A binder for this site on a VapC family toxin from Prosthecobacter had to handle two kinds of chemistry at once: greasy helical side chains, and the arginines, lysine and glutamines among them. The binder was a nanobody, numbered here sequentially along its chain, as is the target. Every structure and verdict below reflects a computed view of the interface, and none was measured in a lab.

Target: MRYLLDSGILSDFIQARQPVMSRVVAAVRAGHVIGIGTPVLGEFIAGLMKSSDPARNLQRLNRKIGHLRLWSYDRSAAEAYGDVQNDLRTRGLLIQVIDMQTAAIAKALGNCVVVTKDSDFQRIPGLGIEDWSL

Starting nanobody: QVQLVETGGGSVQAGDSLTLSCAASERLSSDYVLGWYRQVPGKEREPVAALLLDDTFANYADSVEGRFTISRDNAKNTMYLRMSSLKPEDTAVYYCAAGRQTSPNKLEAYWGQGTQVTVSS

Predicted structure:
Amino acid sequence: MRYLLDSGILSDFIQARQPVMSRVVAAVRAGHVIGIGTPVLGEFIAGLMKSSDPARNLQRLNRKIGHLRLWSYDRSAAEAYGDVQNDLRTRGLLIQVIDMQTAAIAKALGNCVVVTKDSDFQRIPGLGIEDWSL
Amino acid sequence: QVQLVETGGGSVQAGDSLTLSCAASERLSSDYVLGWYRQVPGKEREPVAALLLDDTFANYADSVEGRFTISRDNAKNTMYLRMSSLKPEDTAVYYCAAGRQTSPNKLEAYWGQGTQVTVSS
Repeated sequence: MRYLLDSGILSDFIQARQPVMSRVVAAVRAGHVIGIGTPVLGEFIAGLMKSSDPARNLQRLNRKIGHLRLWSYDRSAAEAYGDVQNDLRTRGLLIQVIDMQTAAIAKALGNCVVVTKDSDFQRIPGLGIEDWSL
Repeated sequence: QVQLVETGGGSVQAGDSLTLSCAASERLSSDYVLGWYRQVPGKEREPVAALLLDDTFANYADSVEGRFTISRDNAKNTMYLRMSSLKPEDTAVYYCAAGRQTSPNKLEAYWGQGTQVTVSS
């Protein structure tokens, strides 16, 4: 199984918050793969650019996520994004672009669960979702 | 039942170092996340440091990174928090904790009683 962390869960992991840390350990020991998408990484890097020492903070981020897989928002993800965005549009639903991109990566990968505390992901059909903050 | 006991708290001056110890009543397997938390009166308990993945990965709160180091001595069933360059803002009760996920919906967690750290300017 692949577990794709969204921004909120990644923030909890970076801040050493439970139960996210214990859920990560359990999943790794069960032979699962845990990662983040390149859009979420970009969001965190952009946030670091506002700090007084971006190079140092980037180094810290890289150490904290070094055990995580990084999955690209590639061509297959972009095609899945088109399907996700169109479905939500036809139902009049509004979800953040980064969240749609995260869902698209999960759909393109297959055998992938999005880990999030944001209930907006429940609006996306055929998406496996878990909340590791509970 | 795991029992955790913190020692090593006390009063120090800004810039000093202090090492906290957390003795466990039994050996903790590598599926435990070992952690330190702290609490200032009137505020919520916050994470400080965690040790996971068979001690290969340490995670720190941004406010302490570069100053604090978490470690473990498996032979003594003891975990440590080495605190350097202490600041008055580090004044808190420090708790050690051990947690593991035993099923998707069950977090097994144990907490110590806490040890006071006071840093004077």

Each candidate was built from the best design so far, the incumbent, and compared with it.

## Candidate 1: positions 57 and 59

Phe57→Glu and Asn59→Gly changed CDR2. Phe57 had rested on the target's Phe13, Lys64 and His67, while Asn59 hydrogen-bonded to the target's Phe13 backbone and touched Ala16 and Met21. Predicted binding moved in neither direction, so the starting design stayed.

Glu57 lay against the target's Arg63, and Gly59 made little contact. The binder's Tyr60 traded its hydrogen bond to target Lys64 for one to Ile14, so rearrangement may have offset the losses.

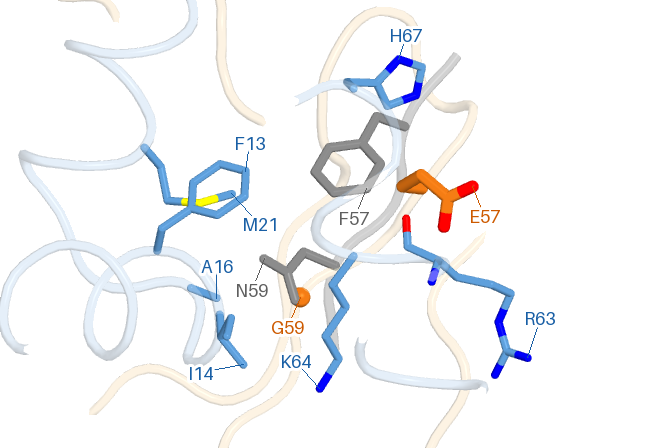
Phe57→Glu and Asn59→Gly near the target's Phe13, Arg63 and Lys64, with old side chains gray, new ones orange and target residues blue. Each close-up shows one of several predicted models, with close polar atoms joined by dashes; some don't hold up in repeat predictions, and the text doesn't count them.

## Candidate 2: positions 52 and 57

Leu52→Gln and Phe57→Gln replaced two CDR2 hydrophobes, the leucine having touched the target's Met21 and Val25. Computationally, this binder compared unfavorably with the incumbent and was dropped.

No reliable pose emerged. Polar amides may have covered the greasy surface poorly.

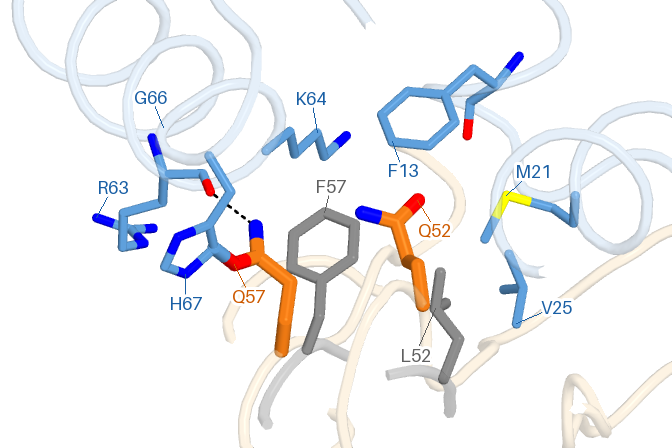
Leu52→Gln and Phe57→Gln near the target's Phe13, Met21, Val25 and His67.

## Candidate 3: positions 55 and 99

Asp55→Asn changed a CDR2 residue without steady contacts, and Gly99→Asn a CDR3 residue that grazed the target's Ser22. The modelled complex seemed more tightly bound, and both substitutions were kept.

Asn99 reached the target's Gln18, while Asn55 still had no regular partner. The added contact may have helped, though the effects could not be separated.

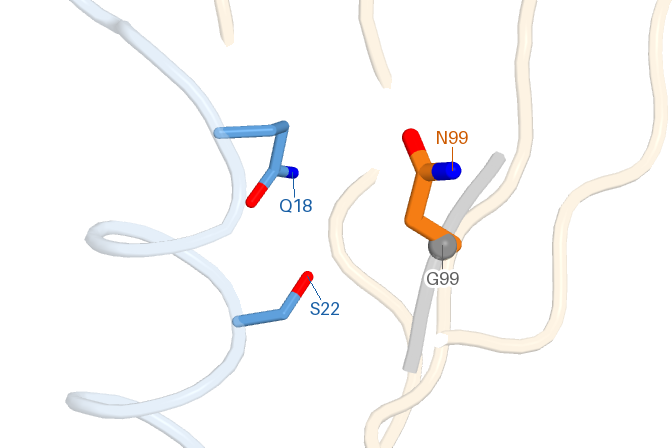
Gly99→Asn beside the target's Gln18 and Ser22.

## Candidate 4: positions 30 and 54

Next came Ser30→Asp in CDR1 and Asp54→Ile in CDR2. Ser30 had hydrogen-bonded to the target's Arg29, and Asp54 had no steady contact. The takeaway was that predicted binding improved, and both carried forward.

Asp30 formed a salt bridge with that arginine, and Ile54 settled on the target's Val25, Val28 and Arg29. Charge pairing and nonpolar burial were both plausible contributors.

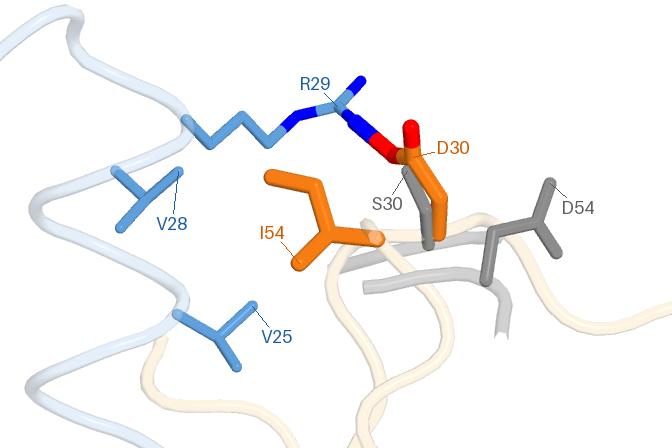
Ser30→Asp and Asp54→Ile with the target's Val25, Val28 and Arg29.

## Candidate 5: positions 33 and 57

Val33→Glu altered a CDR1 residue sitting on the target's Met21, Ser22 and Val25, while Phe57→Leu removed the ring beside target Phe13. The expected affinity was far lower, and the incumbent stood.

The binder could not be placed with confidence. Burying a carboxylate against methionine and valine would be costly, but the leucine may have shared the blame.

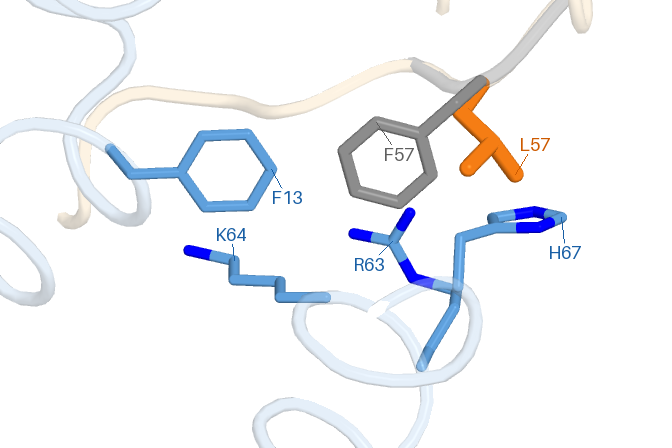
Phe57→Leu near the target's Phe13 and His67, with the variant laid onto the earlier design's pose.

## Candidate 6: positions 30 and 107

Asp30→Trp replaced the partner of the target's Arg29, and Leu107→Ile reshaped a CDR3 contact with target Pro19. This sequence was predicted to bind much more loosely and was discarded.

Its pose was uncertain. Tryptophan's bulk might have fitted poorly where small polar residues had sat, or isoleucine's branching might have disturbed the loop.

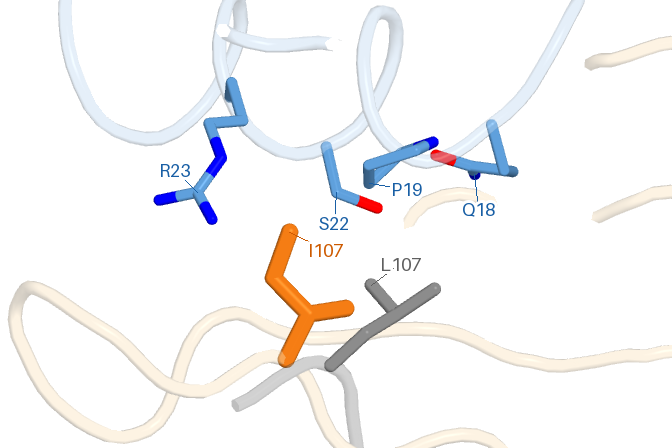
Leu107→Ile near the target's Gln18, Pro19 and Arg23.

## Candidate 7: positions 52 and 101

Leu52→Phe enlarged the residue over the target's Met21 and Val25, and Gln101→Val shortened a CDR3 residue against target Ser22 and Arg23. Predicted binding moved upward, making this the incumbent.

Phe52 additionally reached the target's Val24, Val101 added Ala26, and the binder's Asp31 gained a salt bridge to target Arg29. Fuller coverage of the helix probably helped, though neither substitution was tested alone.

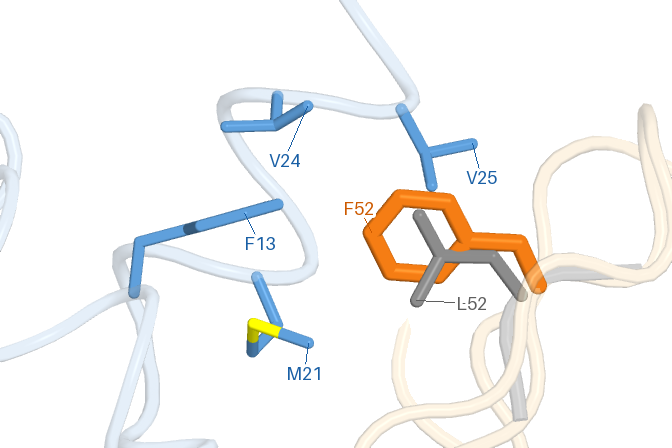
Leu52→Phe against the target's Phe13, Met21, Val24 and Val25.

## Candidate 8: positions 52 and 57

Phe52→Arg and Phe57→Leu removed the rings facing the target's Met21, Val24, Val25 and Phe13. In the calculation, this binder fell far behind the incumbent and was set aside.

There was no dependable pose. Arginine would bring charge into a nonpolar patch on an already basic site, although Leu57 again clouded the interpretation.

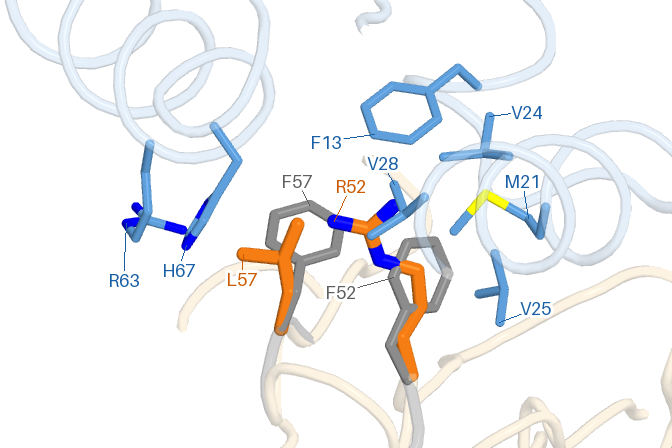
Phe52→Arg and Phe57→Leu near the target's Phe13, Met21 and Val25, with the variant laid onto the earlier design's pose.

## Candidate 9: positions 30 and 54

Asp30→Ser undid the salt bridge to the target's Arg29, and Ile54→Leu changed the residue on target Val28 and Arg29. The modelled complex seemed about as tightly bound, so Asp30 and Ile54 stayed.

Ser30 hydrogen-bonded to the arginine, Leu54 also touched target Val25, and the binder's Asp31 lost its salt bridge. Either those bridges mattered little or the extra packing compensated.

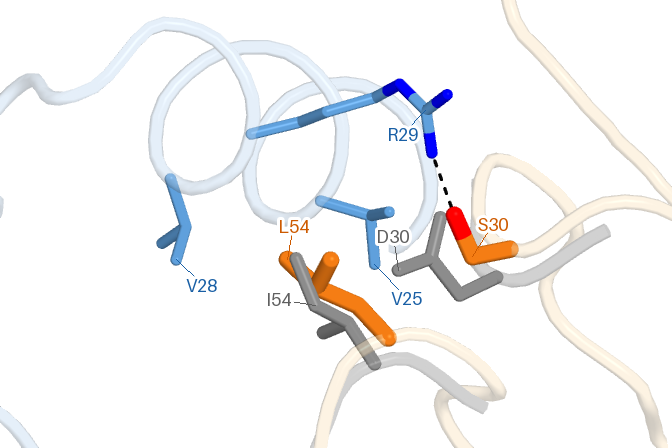
Asp30→Ser and Ile54→Leu with the target's Val25, Val28 and Arg29.

## Candidate 10: position 100

Arg100→Thr changed a CDR3 residue that only brushed the target's Ser22. Predicted binding deteriorated sharply, and the arginine remained.

No convincing pose was found, and the contacts did not explain the loss. Arg100 may have supported the loop's shape.

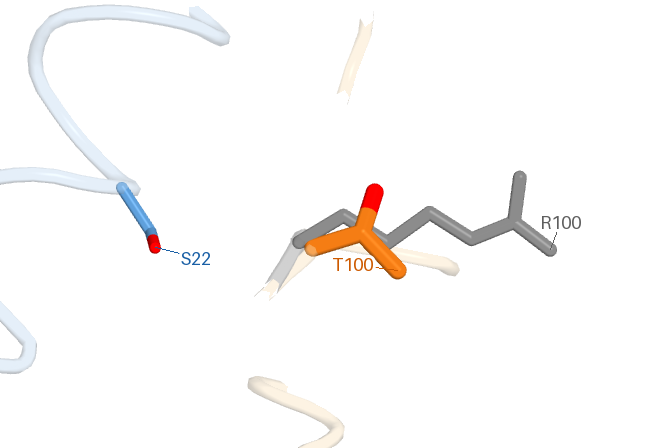
Arg100→Thr near the target's Ser22.

## Candidate 11: positions 56 and 59

Thr56→Gly and Asn59→Gln both lay in CDR2. Thr56 had no steady contact, whereas Asn59 by now hydrogen-bonded to the backbone of the target's Phe13 and Ile14. The computed affinity was higher, and both were adopted.

Gln59 bonded to the backbone at target Phe13 and Lys64 while touching Ile14, Ala16 and Met21. Its longer reach may have bridged the two helices, and Gly56, still out of contact, may have eased the turn.

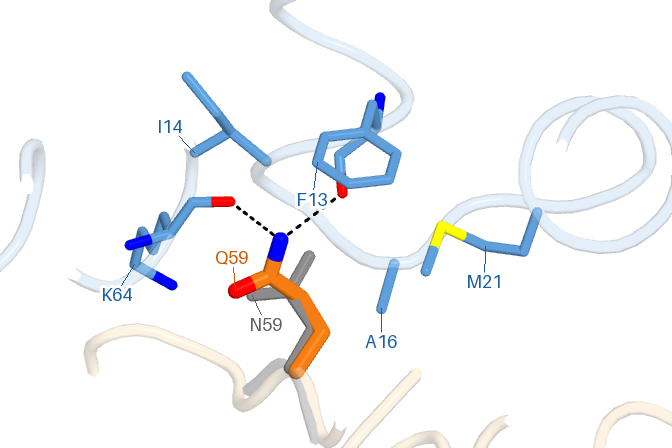
Asn59→Gln among the target's Phe13, Ile14, Ala16, Met21 and Lys64.

## Candidate 12: position 99

Asn99→Gln lengthened the side chain resting on the target's Gln18. The resulting sequence was predicted to bind more tightly and became the incumbent.

Gln99 kept that contact and added a hydrogen bond to it. The extra methylene probably brought the amides within range, and here the gain belonged to a single substitution.

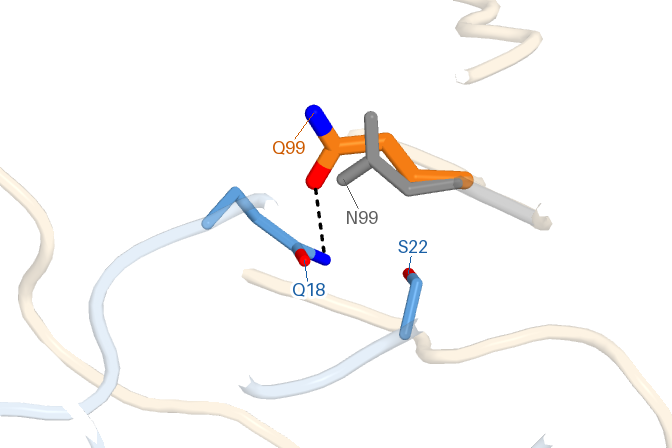
Asn99→Gln beside the target's Gln18 and Ser22.

## Candidate 13: positions 59 and 104

Gln59→Asp replaced the link to the target's Phe13 and Lys64 backbone, and Pro104→Tyr changed a CDR3 residue then lacking steady contacts. Predicted binding went steeply downward, and neither was kept.

The pose was unresolved. Aspartate cannot donate hydrogen bonds to backbone carbonyls, and losing proline could have loosened CDR3.

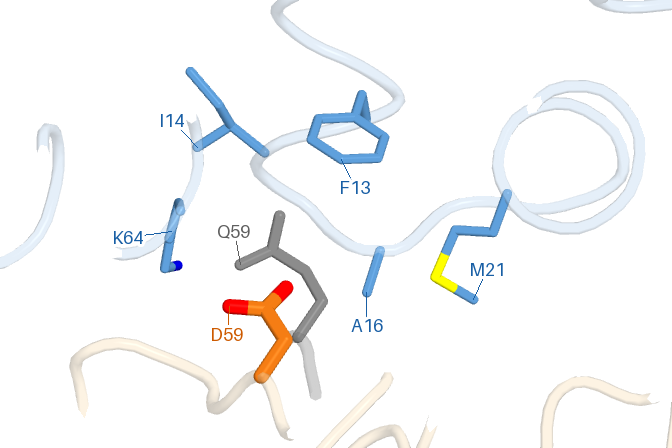
Gln59→Asp near the target's Phe13, Ile14 and Lys64.

## Candidate 14: positions 52 and 55

Phe52→Val shrank the residue then covering the target's Phe13, Met21, Val24 and Val25, while Asn55→Leu changed one skimming target His67. Computationally, the pair compared very poorly with the incumbent, which remained.

Leu55 found the target's Val28, but Val52 hardly reached Met21 and Val25. Valine was probably too short to fill the patch.

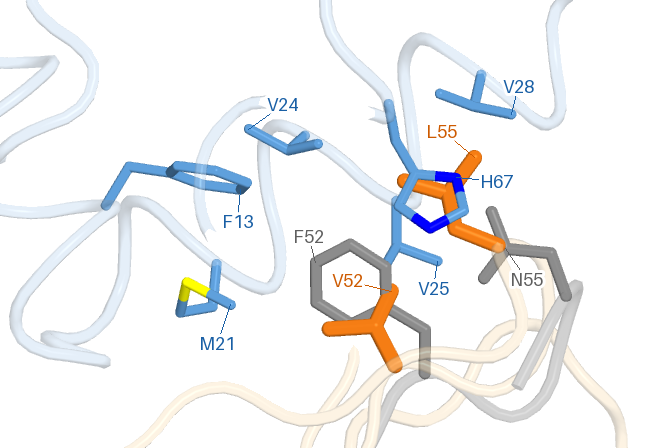
Phe52→Val and Asn55→Leu near the target's Met21, Val25, Val28 and His67.

## Candidate 15: position 50

Ala50→Phe enlarged a CDR2 residue in faint contact with the target's Ala16 and Met21. The modelled complex seemed far more loosely bound, so alanine stayed.

Phe50 pressed on both residues, but the binder's Val33 lost target Met21 and Gln59 lost Ile14 and Ala16. The ring apparently crowded its neighbors.

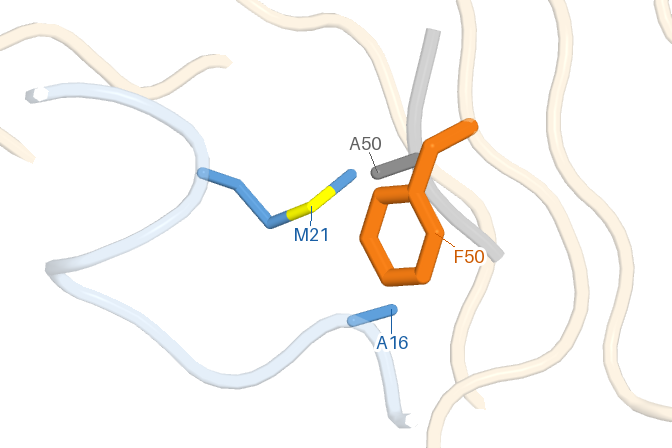
Ala50→Phe against the target's Ala16 and Met21.

## What the target wanted

Candidate 12 was the best overall, with a confidently modelled interface and far better predicted binding than the start.

Final nanobody: QVQLVETGGGSVQAGDSLTLSCAASERLSDDYVLGWYRQVPGKEREPVAALFLINGFAQYADSVEGRFTISRDNAKNTMYLRMSSLKPEDTAVYYCAAQRVTSPNKLEAYWGQGTQVTVSS

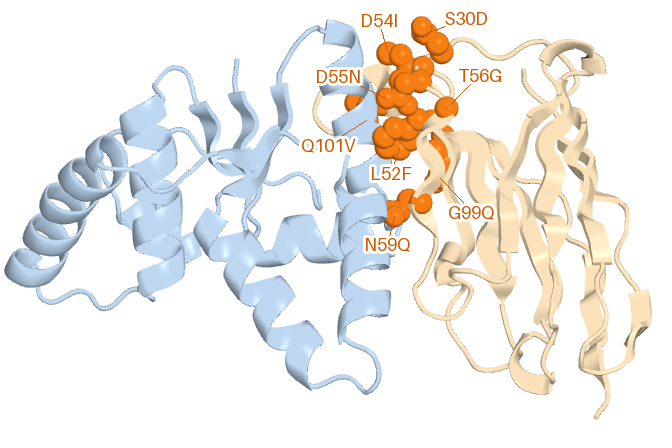
The final complex, with the target pale blue, the binder pale orange and side chains that differ from the start as orange spheres.

The predictions favored nonpolar cover for the target's Phe13, Met21, Val24, Val25 and Val28, supplied by binder Val33, Phe52, Ile54 and Phe57, with Val101 farther along the helix. Leucine seemed acceptable at 54. Around that core, they favored glutamine at 99 to reach target Gln18 and, less certainly, at 59 to reach the backbone. Binder Asp30 and Asp31 paired with target Arg29, though serine at 30 was tolerated alongside Leu54, and framework Asp62 and Glu65 met target Lys64 and Arg63.

The clearest things to avoid were a bulky ring at binder position 50 and replacing Arg100 with threonine. Paired substitutions also argued against polar or short side chains at 52, acids at 33 or 59, tryptophan at 30 and leucine at 57, although glutamate at 57 was tolerated alongside Gly59.